Editing an antibody against a RelE/ParE family toxin

The target was a RelE/ParE family toxin from a type II toxin-antitoxin system in Streptosporangiales, or possibly one domain of it. The site spanned a helix, strands and loops, mixing hydrophobic and charged side chains. The binder was an antibody Fv. Every structure and outcome here is a prediction, with no affinity measurement behind it.

Target sequence: MSDEEAGLWPVVPSEIVSDTLADPKASPEVFSAVAALTVEICENPWLVGSDHLGEDPDWREIIIPKGYGIAEYRINRADHNVILTRIVLF

Starting antibody: VH: QVQLLESGGGLVQPGRSLRLSCAASGFTFSNYDMHWVRQPPGKGLEWVSGSNRNGGRKVYADSVKGRFTISRDSAKNSLHLQMNSLRVEDTALYYCAKDRVGLDPPSNVRITFDIWGQGTMVTVSS VL: AIRMTQSPSSLSASVGDRVTITCRASQSVYPLLNWYQQKPGKAPNLLIYAADNLQSGVPSRFSGSGSGTDFTLTISSLQPEDFATYYCQQGLSYPVTFGGGTKVEIK

Computed backbone of the complex, before any changes:
Amino acid sequence: MSDEEAGLWPVVPSEIVSDTLADPKASPEVFSAVAALTVEICENPWLVGSDHLGEDPDWREIIIPKGYGIAEYRINRADHNVILTRIVLF
Amino acid sequence: QVQLLESGGGLVQPGRSLRLSCAASGFTFSNYDMHWVRQPPGKGLEWVSGSNRNGGRKVYADSVKGRFTISRDSAKNSLHLQMNSLRVEDTALYYCAKDRVGLDPPSNVRITFDIWGQGTMVTVSS
Amino acid sequence: AIRMTQSPSSLSASVGDRVTITCRASQSVYPLLNWYQQKPGKAPNLLIYAADNLQSGVPSRFSGSGSGTDFTLTISSLQPEDFATYYCQQGLSYPVTFGGGTKVEIK
């Protein structure tokens, strides 16, 4: 069953986010927290705890679980996915 | 050398419009988020609006929402602020500011104004 | 919106003095706290970013510290060219907010 058929929104990291997560200095705890966040976004991108950054409700930011940082993402309705555009680690 | 040069300020009556421009040079404009920050005479700094590097995400201070529109023109390396329904309290020196955040920022940086223009003065009075 | 409170609002000090300026946020913004210097008639300049990182070209007498809600800008040995107003700014969330400023005067 495809993600679209199940009502899911695949989360695609930007190049910058992929590089951040691939850095060997990134802790397993941070990676796990980001993974947990992507599961939540995948199930419903308009998370209650997220803030839409200005006029467009499809540009969002949210605190990474356990307070490890902040994630910015864009809901791409045309392709039915989510782009994880940036993470800022505390 | 990296430069930001604002223009378009002036003296206008309440309810009128102005369009500010900011010409950027010395860096790859399309790589960076950009902002407008204002300073009323004799007062502190107030952030007005921001745009991400491709212009798809635009944010505004509550005091200007619905009246001001930020935009950018990648072909001309320029940032703009369309200011409608101007009020006396919009009187300020308006700065264009480059965010350190762009295509390749350090991971622990956000909303950081590393380059500023000299500003353009907007005076709203009857 | 995150409120930023700076203190003192102004101070006078002699050349060579250690000067400390504080900034308090209404909620944690660590490490996303920036400091700017603004000389009379000039645009602001970035001094410190992400709480304690010195911007390129800024003299080493400037330093930043802090965590959570409480942040400090220190000038270890005040110089005549440090006459300016200093602003803190949180970079965590929109709307972006600045402290009210601290005017430093040289005796």

H: and L: mark the antibody's heavy and light chains, each numbered sequentially, and unprefixed residues belong to the target. Each mutant was made from the best design so far, the incumbent, and compared with it.

The first mutant was H:R57D/H:K58V/H:S107E. In CDR-H2, H:Arg57 lay against Leu53 and Trp59 and formed a salt bridge with Glu72, while H:Lys58 grazed Leu53, Gly54 and Glu55. In CDR-H3, H:Ser107 shared a backbone hydrogen bond with Leu89. The combination was predicted to be harmful. No reliable pose emerged, but an aspartate facing Glu72 may have turned attraction into repulsion.

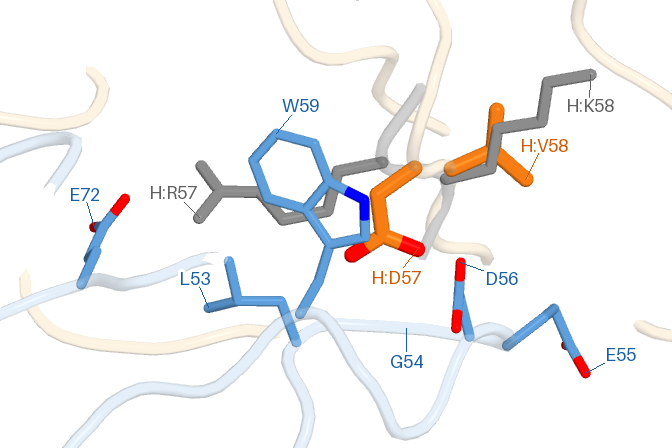
H:R57D/H:K58V near Leu53, Glu55, Trp59 and Glu72, with old side chains gray, new ones orange and target residues blue. The close-ups each come from a single predicted structure, whose polar contacts are dashed; the text follows the consensus of the predictions, so the two can differ.

H:V59G/H:S107D/L:Y30W changed the same serine, along with H:Val59, which brushed Leu53 and Gly54, and L:Tyr30, which brushed Phe90. It was expected to reduce affinity. The antibody could not be placed with confidence, so contacts offered no explanation.

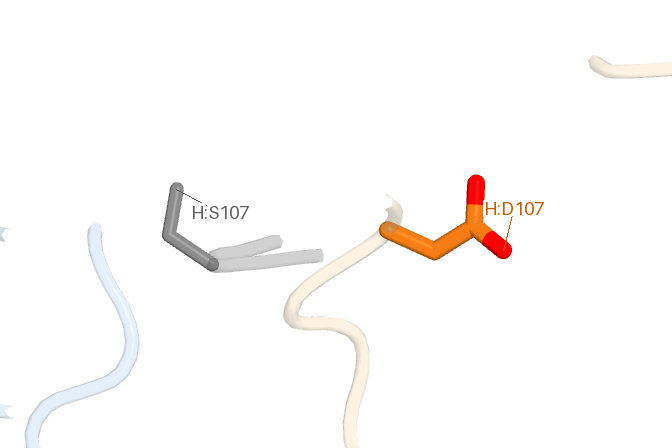
H:S107D overlaid on the incumbent's pose, with no target residue near enough to draw.

H:R110L/L:Y30H paired another edit of that tyrosine with one in CDR-H3, where H:Arg110 formed salt bridges with Glu61 and Glu72 and rested on Ile70 and Val88. This mutant was predicted to be harmful, and its pose was uncertain. Leucine could preserve hydrophobic contact, but probably left the glutamates short of a charged partner.

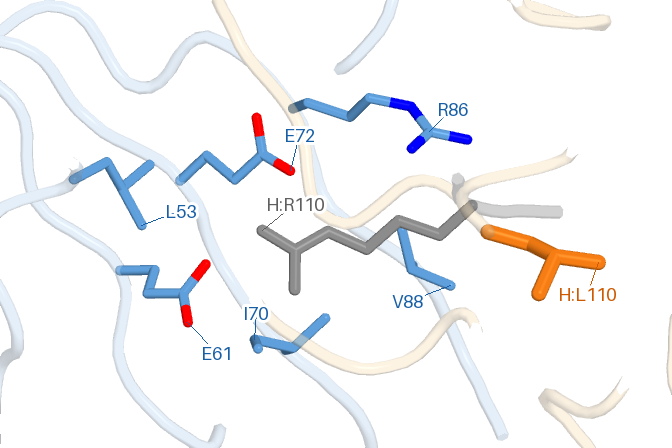
H:R110L overlaid on the incumbent's pose among Glu61, Ile70, Glu72 and Val88.

Next came H:N52D/H:P106L/H:N108Q. H:Asn52 skimmed Trp59, H:Asn108 skimmed Val88 and Leu89, and H:Pro106 in CDR-H3 had no consistent partner. These edits were expected to enhance affinity, and the mutant became the incumbent. H:Leu106 now met Asp23 and H:Leu103 reached Ile16, while the other two edited positions kept their light contacts. The gains around the target's helix may have outweighed losing the links from H:Arg57 to Glu72, H:Tyr60 to Glu55 and H:Ser107 to Leu89.

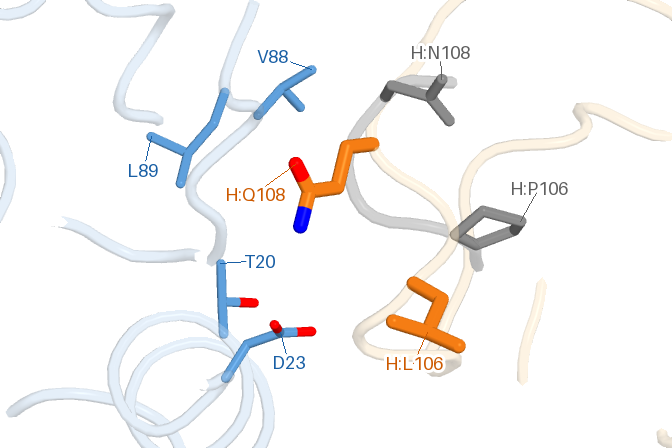
H:P106L/H:N108Q with Thr20, Asp23, Val88 and Leu89.

H:P105V/H:L106D/L:Y94I altered residues that sat against Asp19, Asp23 and Leu53, respectively. It was predicted to be very harmful, with no dependable pose. An aspartate beside Asp23 may have been repelled, though losing the proline's rigidity or the tyrosine's ring could also have mattered.

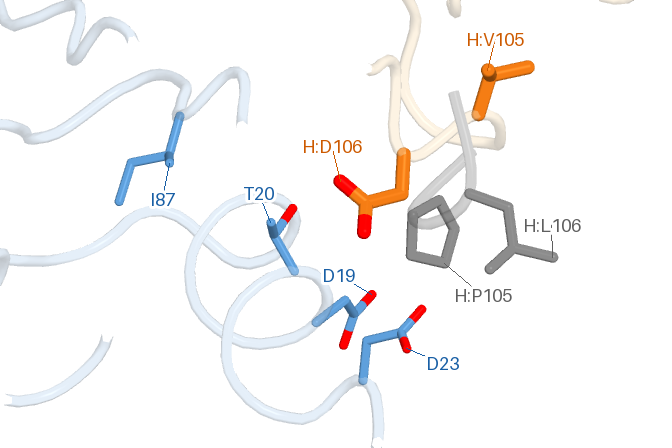
H:P105V/H:L106D overlaid on the incumbent's pose near Asp19, Thr20, Asp23 and Ile87.

H:R53Y/H:R57F/H:G102F introduced three aromatic rings. H:Arg53 had no stable contact, H:Arg57 by now touched Trp59 and paired with Glu61, and H:Gly102 only just reached Ile16 and Arg86. The set was predicted to be helpful and was carried forward. H:Tyr53 lay against Arg86, H:Phe57 against Leu53 and Trp59, and H:Phe102 against Arg86 and Val88. H:Val101 left Arg86, but H:Pro105 met Ile87, and backbone hydrogen bonds joined H:Gly56 to Trp59 and H:Pro105 to Leu89. The rings plausibly covered the strands more fully, since flat faces suit both hydrophobic residues and arginine, although no single edit could take the credit.

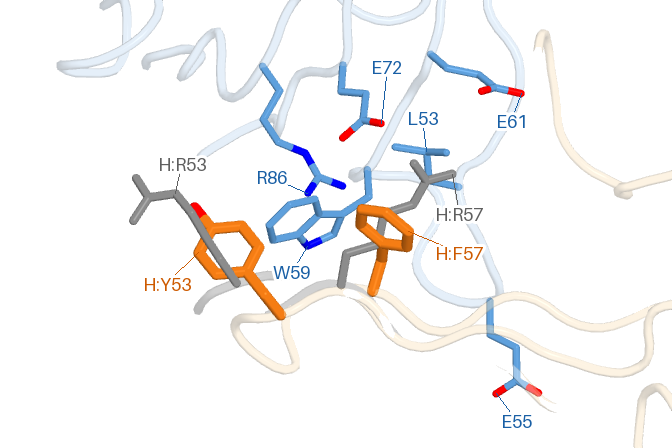
H:R53Y/H:R57F with Leu53, Trp59, Glu61 and Arg86.

In H:I111W/L:L92R, the original H:Ile111 made no lasting contact, whereas L:Leu92 in CDR-L3 touched Ile63, Ile70 and Phe90. Expected to enhance affinity, this pair joined the incumbent. L:Arg92 kept Ile70 and added a salt bridge to Glu61, while H:Trp111 merely grazed Leu53. Elsewhere, H:Tyr53 gained Ile16, H:Phe57 gained Gly54 and H:Lys65 gained Glu55. The H:Gly56 hydrogen bond disappeared, as did the contacts of H:Val59 with Leu53 and H:Pro105 with Ile87. Arginine's long stem and charged tip seemed suited to an isoleucine beside a glutamate, but that edit was never tested alone.

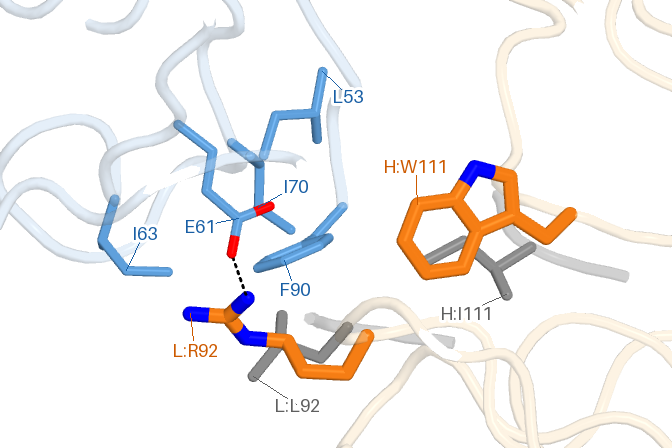
H:I111W/L:L92R with Leu53, Glu61, Ile63, Ile70 and Phe90.

H:N54I/L:N53T replaced asparagines in CDR-H2 and CDR-L2 that had no regular contact with the target. It was predicted to be harmful. Neither replacement engaged the target either, so the contacts left this result unexplained.

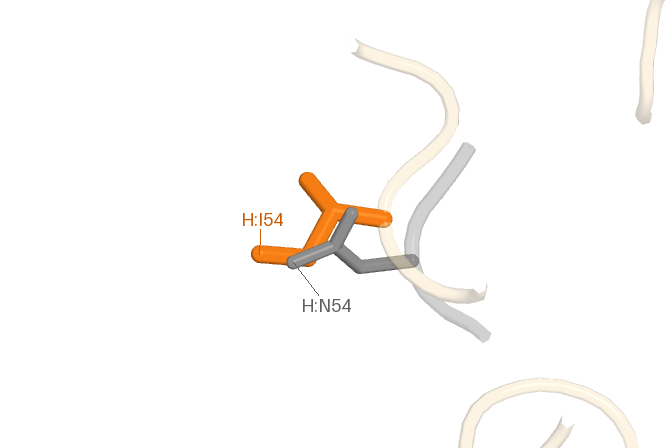
H:N54I, with no target residue within drawing range.

H:G56N/H:F57Y changed a glycine that lightly touched Trp59 and the phenylalanine covering Leu53, Gly54 and Trp59. The pair was expected to reduce affinity. H:Asn56 still brushed Trp59, and H:Tyr57 kept Leu53 and Trp59 while hydrogen bonding to the Gly54 backbone. L:Tyr94 also gained contact with Gly54 and a hydrogen bond to Glu55. These additions did not explain the decline; burying a hydroxyl or losing glycine's flexibility may have carried a cost.

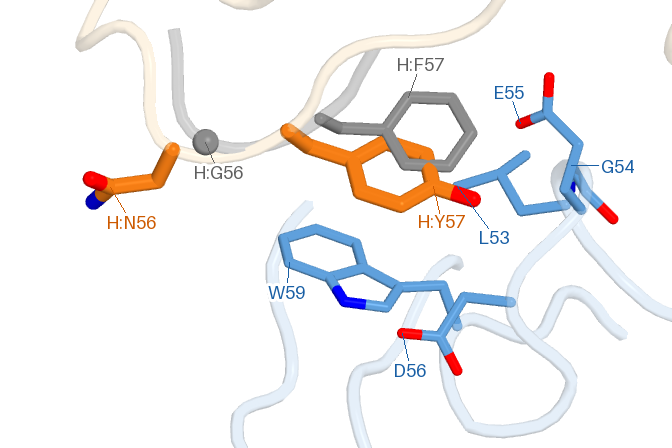
H:G56N/H:F57Y beside Leu53, Gly54, Glu55 and Trp59.

Three leucines changed in H:L103G/H:L106Y/L:L32I. H:Leu103 had rested on Ile16, H:Leu106 on Asp23 and Lys25, and L:Leu32 on Phe90. A large reduction in affinity was expected, and the pose was unresolved. Removing one side chain while enlarging and reshaping the others probably spoiled the fit.

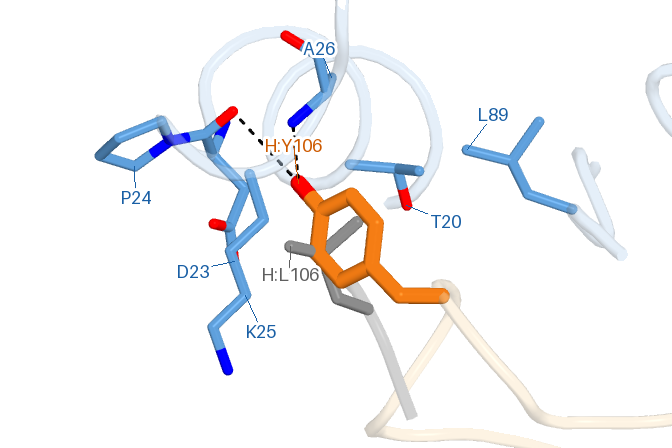
H:L106Y near Thr20, Asp23, Pro24 and Lys25.

H:D33V/H:G56D edited the CDR-H1 aspartate that formed a salt bridge with Arg86, plus the glycine beside Trp59. It was predicted to be strongly harmful. With no trustworthy pose, the cause remained a guess: valine could not pair with Arg86, and the new aspartate approached an already acidic surface.

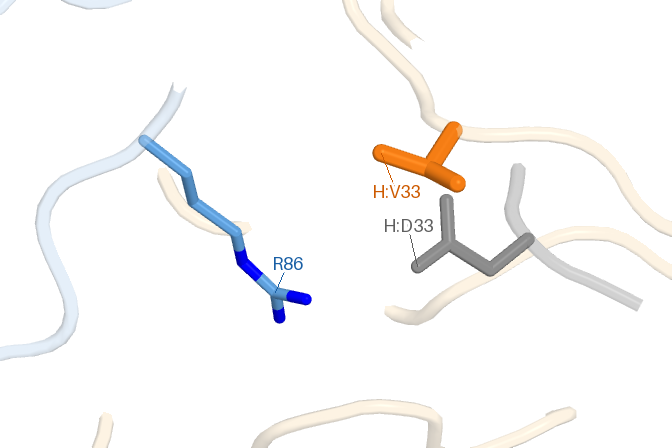
H:D33V with Arg86.

H:F57D/L:Y94A replaced two rings that touched Leu53, with H:Phe57 also covering Gly54 and Trp59. This was expected to reduce affinity sharply. H:Asp57 kept Trp59 and hydrogen bonded to the Gly54 backbone, but L:Ala94 scarcely reached Leu53. The antibody shifted, separating H:Tyr53 from Ile16 and H:Lys65 from Glu55. Hydrophobic cover over Leu53 had likely helped hold it in place.

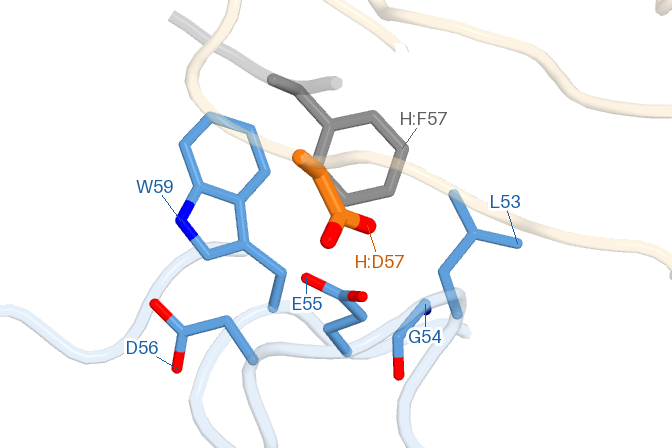
H:F57D beside Leu53, Gly54, Asp56 and Trp59.

H:F57Y/H:L103M/L:P31Y revisited that phenylalanine, together with the leucine on Ile16 and the CDR-L1 proline on Phe90. The prediction was that it would be harmful. H:Tyr57 kept Leu53 and Trp59 and hydrogen bonded to Glu72 and Arg86, H:Met103 retained Ile16, and CDR-H3 gained contacts with Ile87, Leu89 and Phe90. However, L:Tyr31 only skimmed Phe90, H:Tyr53 left Ile16, and H:Lys65 lost its salt bridge to Glu55. Those losses may have outweighed the gains.

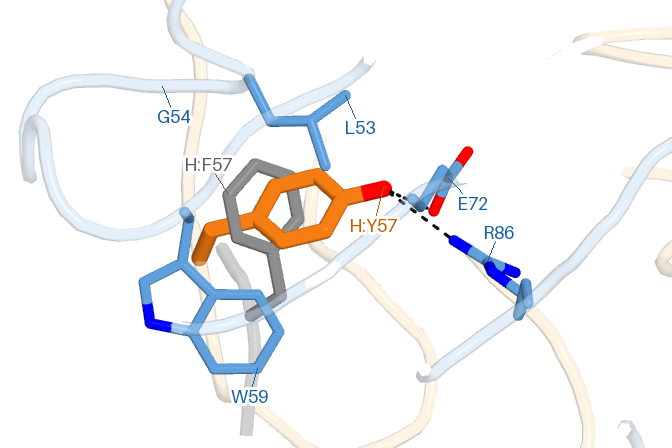
H:F57Y with Leu53, Trp59, Glu72 and Arg86.

H:F57L/H:R110H exchanged the ring over Leu53 and Trp59 and the arginine bridging Glu61 and Glu72. It was predicted to be very harmful and gave no convincing pose. Histidine, shorter and mostly neutral, probably could not sustain those salt bridges, and leucine offered less surface than phenylalanine.

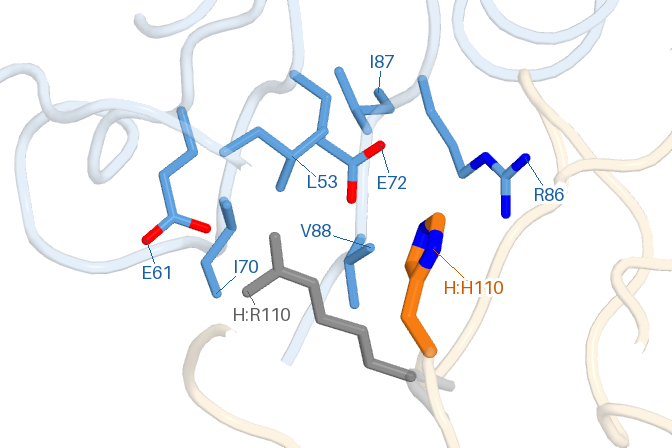
H:R110H overlaid on the incumbent's pose near Glu61, Ile70, Glu72 and Val88.

L:P31M/L:Y94F changed the proline on Phe90 and the tyrosine on Leu53. It was predicted to be harmless but no real advance, so the incumbent stayed. Both replacements kept their partners, H:Gln108 gained Phe90, and L:Tyr30 gained Ile63 and Phe90. Nonpolar contact seemed sufficient at the edited positions, even without the tyrosine's hydroxyl.

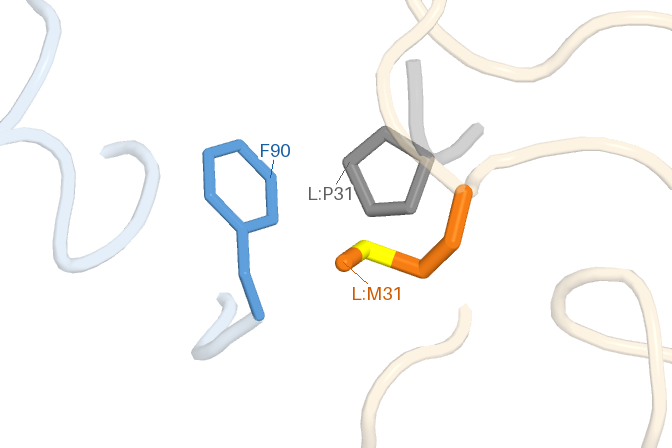
L:P31M with Phe90.

H:R110Y/L:L32Q replaced the arginine between Glu61 and Glu72 and a leucine against Phe90. It was expected to reduce affinity greatly. No pose was credible, but the pair presumably sacrificed both charge pairing and hydrophobic contact.

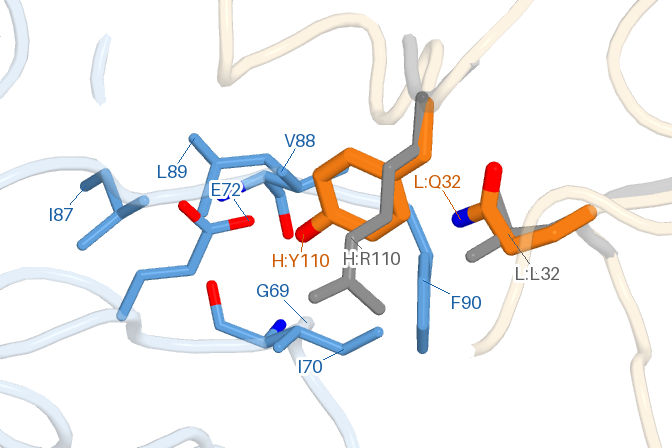
H:R110Y/L:L32Q overlaid on the incumbent's pose near Ile70, Glu72, Val88 and Phe90.

The best design overall carried H:N52D/H:R53Y/H:R57F/H:G102F/H:P106L/H:N108Q/H:I111W/L:L92R. It was predicted to bind far better than the starting antibody, with a confidently modelled interface.

Final antibody: VH: QVQLLESGGGLVQPGRSLRLSCAASGFTFSNYDMHWVRQPPGKGLEWVSGSDYNGGFKVYADSVKGRFTISRDSAKNSLHLQMNSLRVEDTALYYCAKDRVFLDPLSQVRWTFDIWGQGTMVTVSS VL: AIRMTQSPSSLSASVGDRVTITCRASQSVYPLLNWYQQKPGKAPNLLIYAADNLQSGVPSRFSGSGSGTDFTLTISSLQPEDFATYYCQQGRSYPVTFGGGTKVEIK

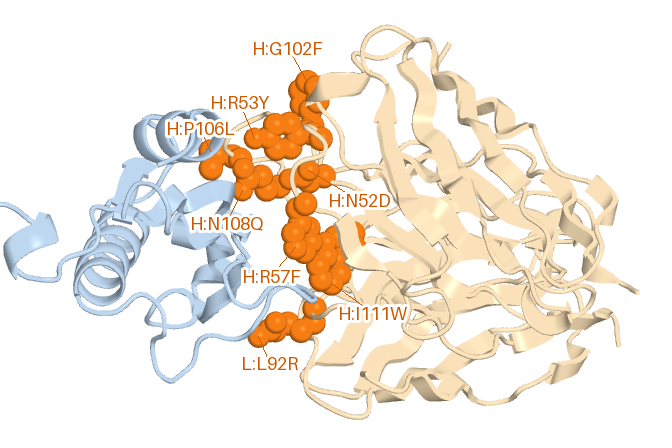
The final complex, with the target pale blue, the binder pale orange and side chains that differ from the start as orange spheres.

Against this target, the predictions favored complementary charges surrounded by hydrophobic contact. H:Arg110 paired with Glu61 and Glu72, L:Arg92 with Glu61, H:Lys65 with Glu55, and H:Asp33 with Arg86. Around them, the preferred design placed phenylalanine at H:57 over Leu53 and Trp59, an aromatic ring at L:94 on Leu53, and tyrosine at H:53 against Ile16 and Arg86. Nonpolar residues at L:31 and L:32 covered Phe90, while H:Leu103, H:Pro105 and H:Leu106 followed the helix and adjoining loop.

The predictions disfavored mutants that replaced H:Arg110 or H:Asp33, put acids at H:56, H:57, H:106 or H:107, or stripped away hydrophobic cover. Extra hydrogen bonds from tyrosine at H:57 did not yield a better predicted binder either. Because every mutant combined edits, these preferences remain inferences, best supported where several mutants agreed.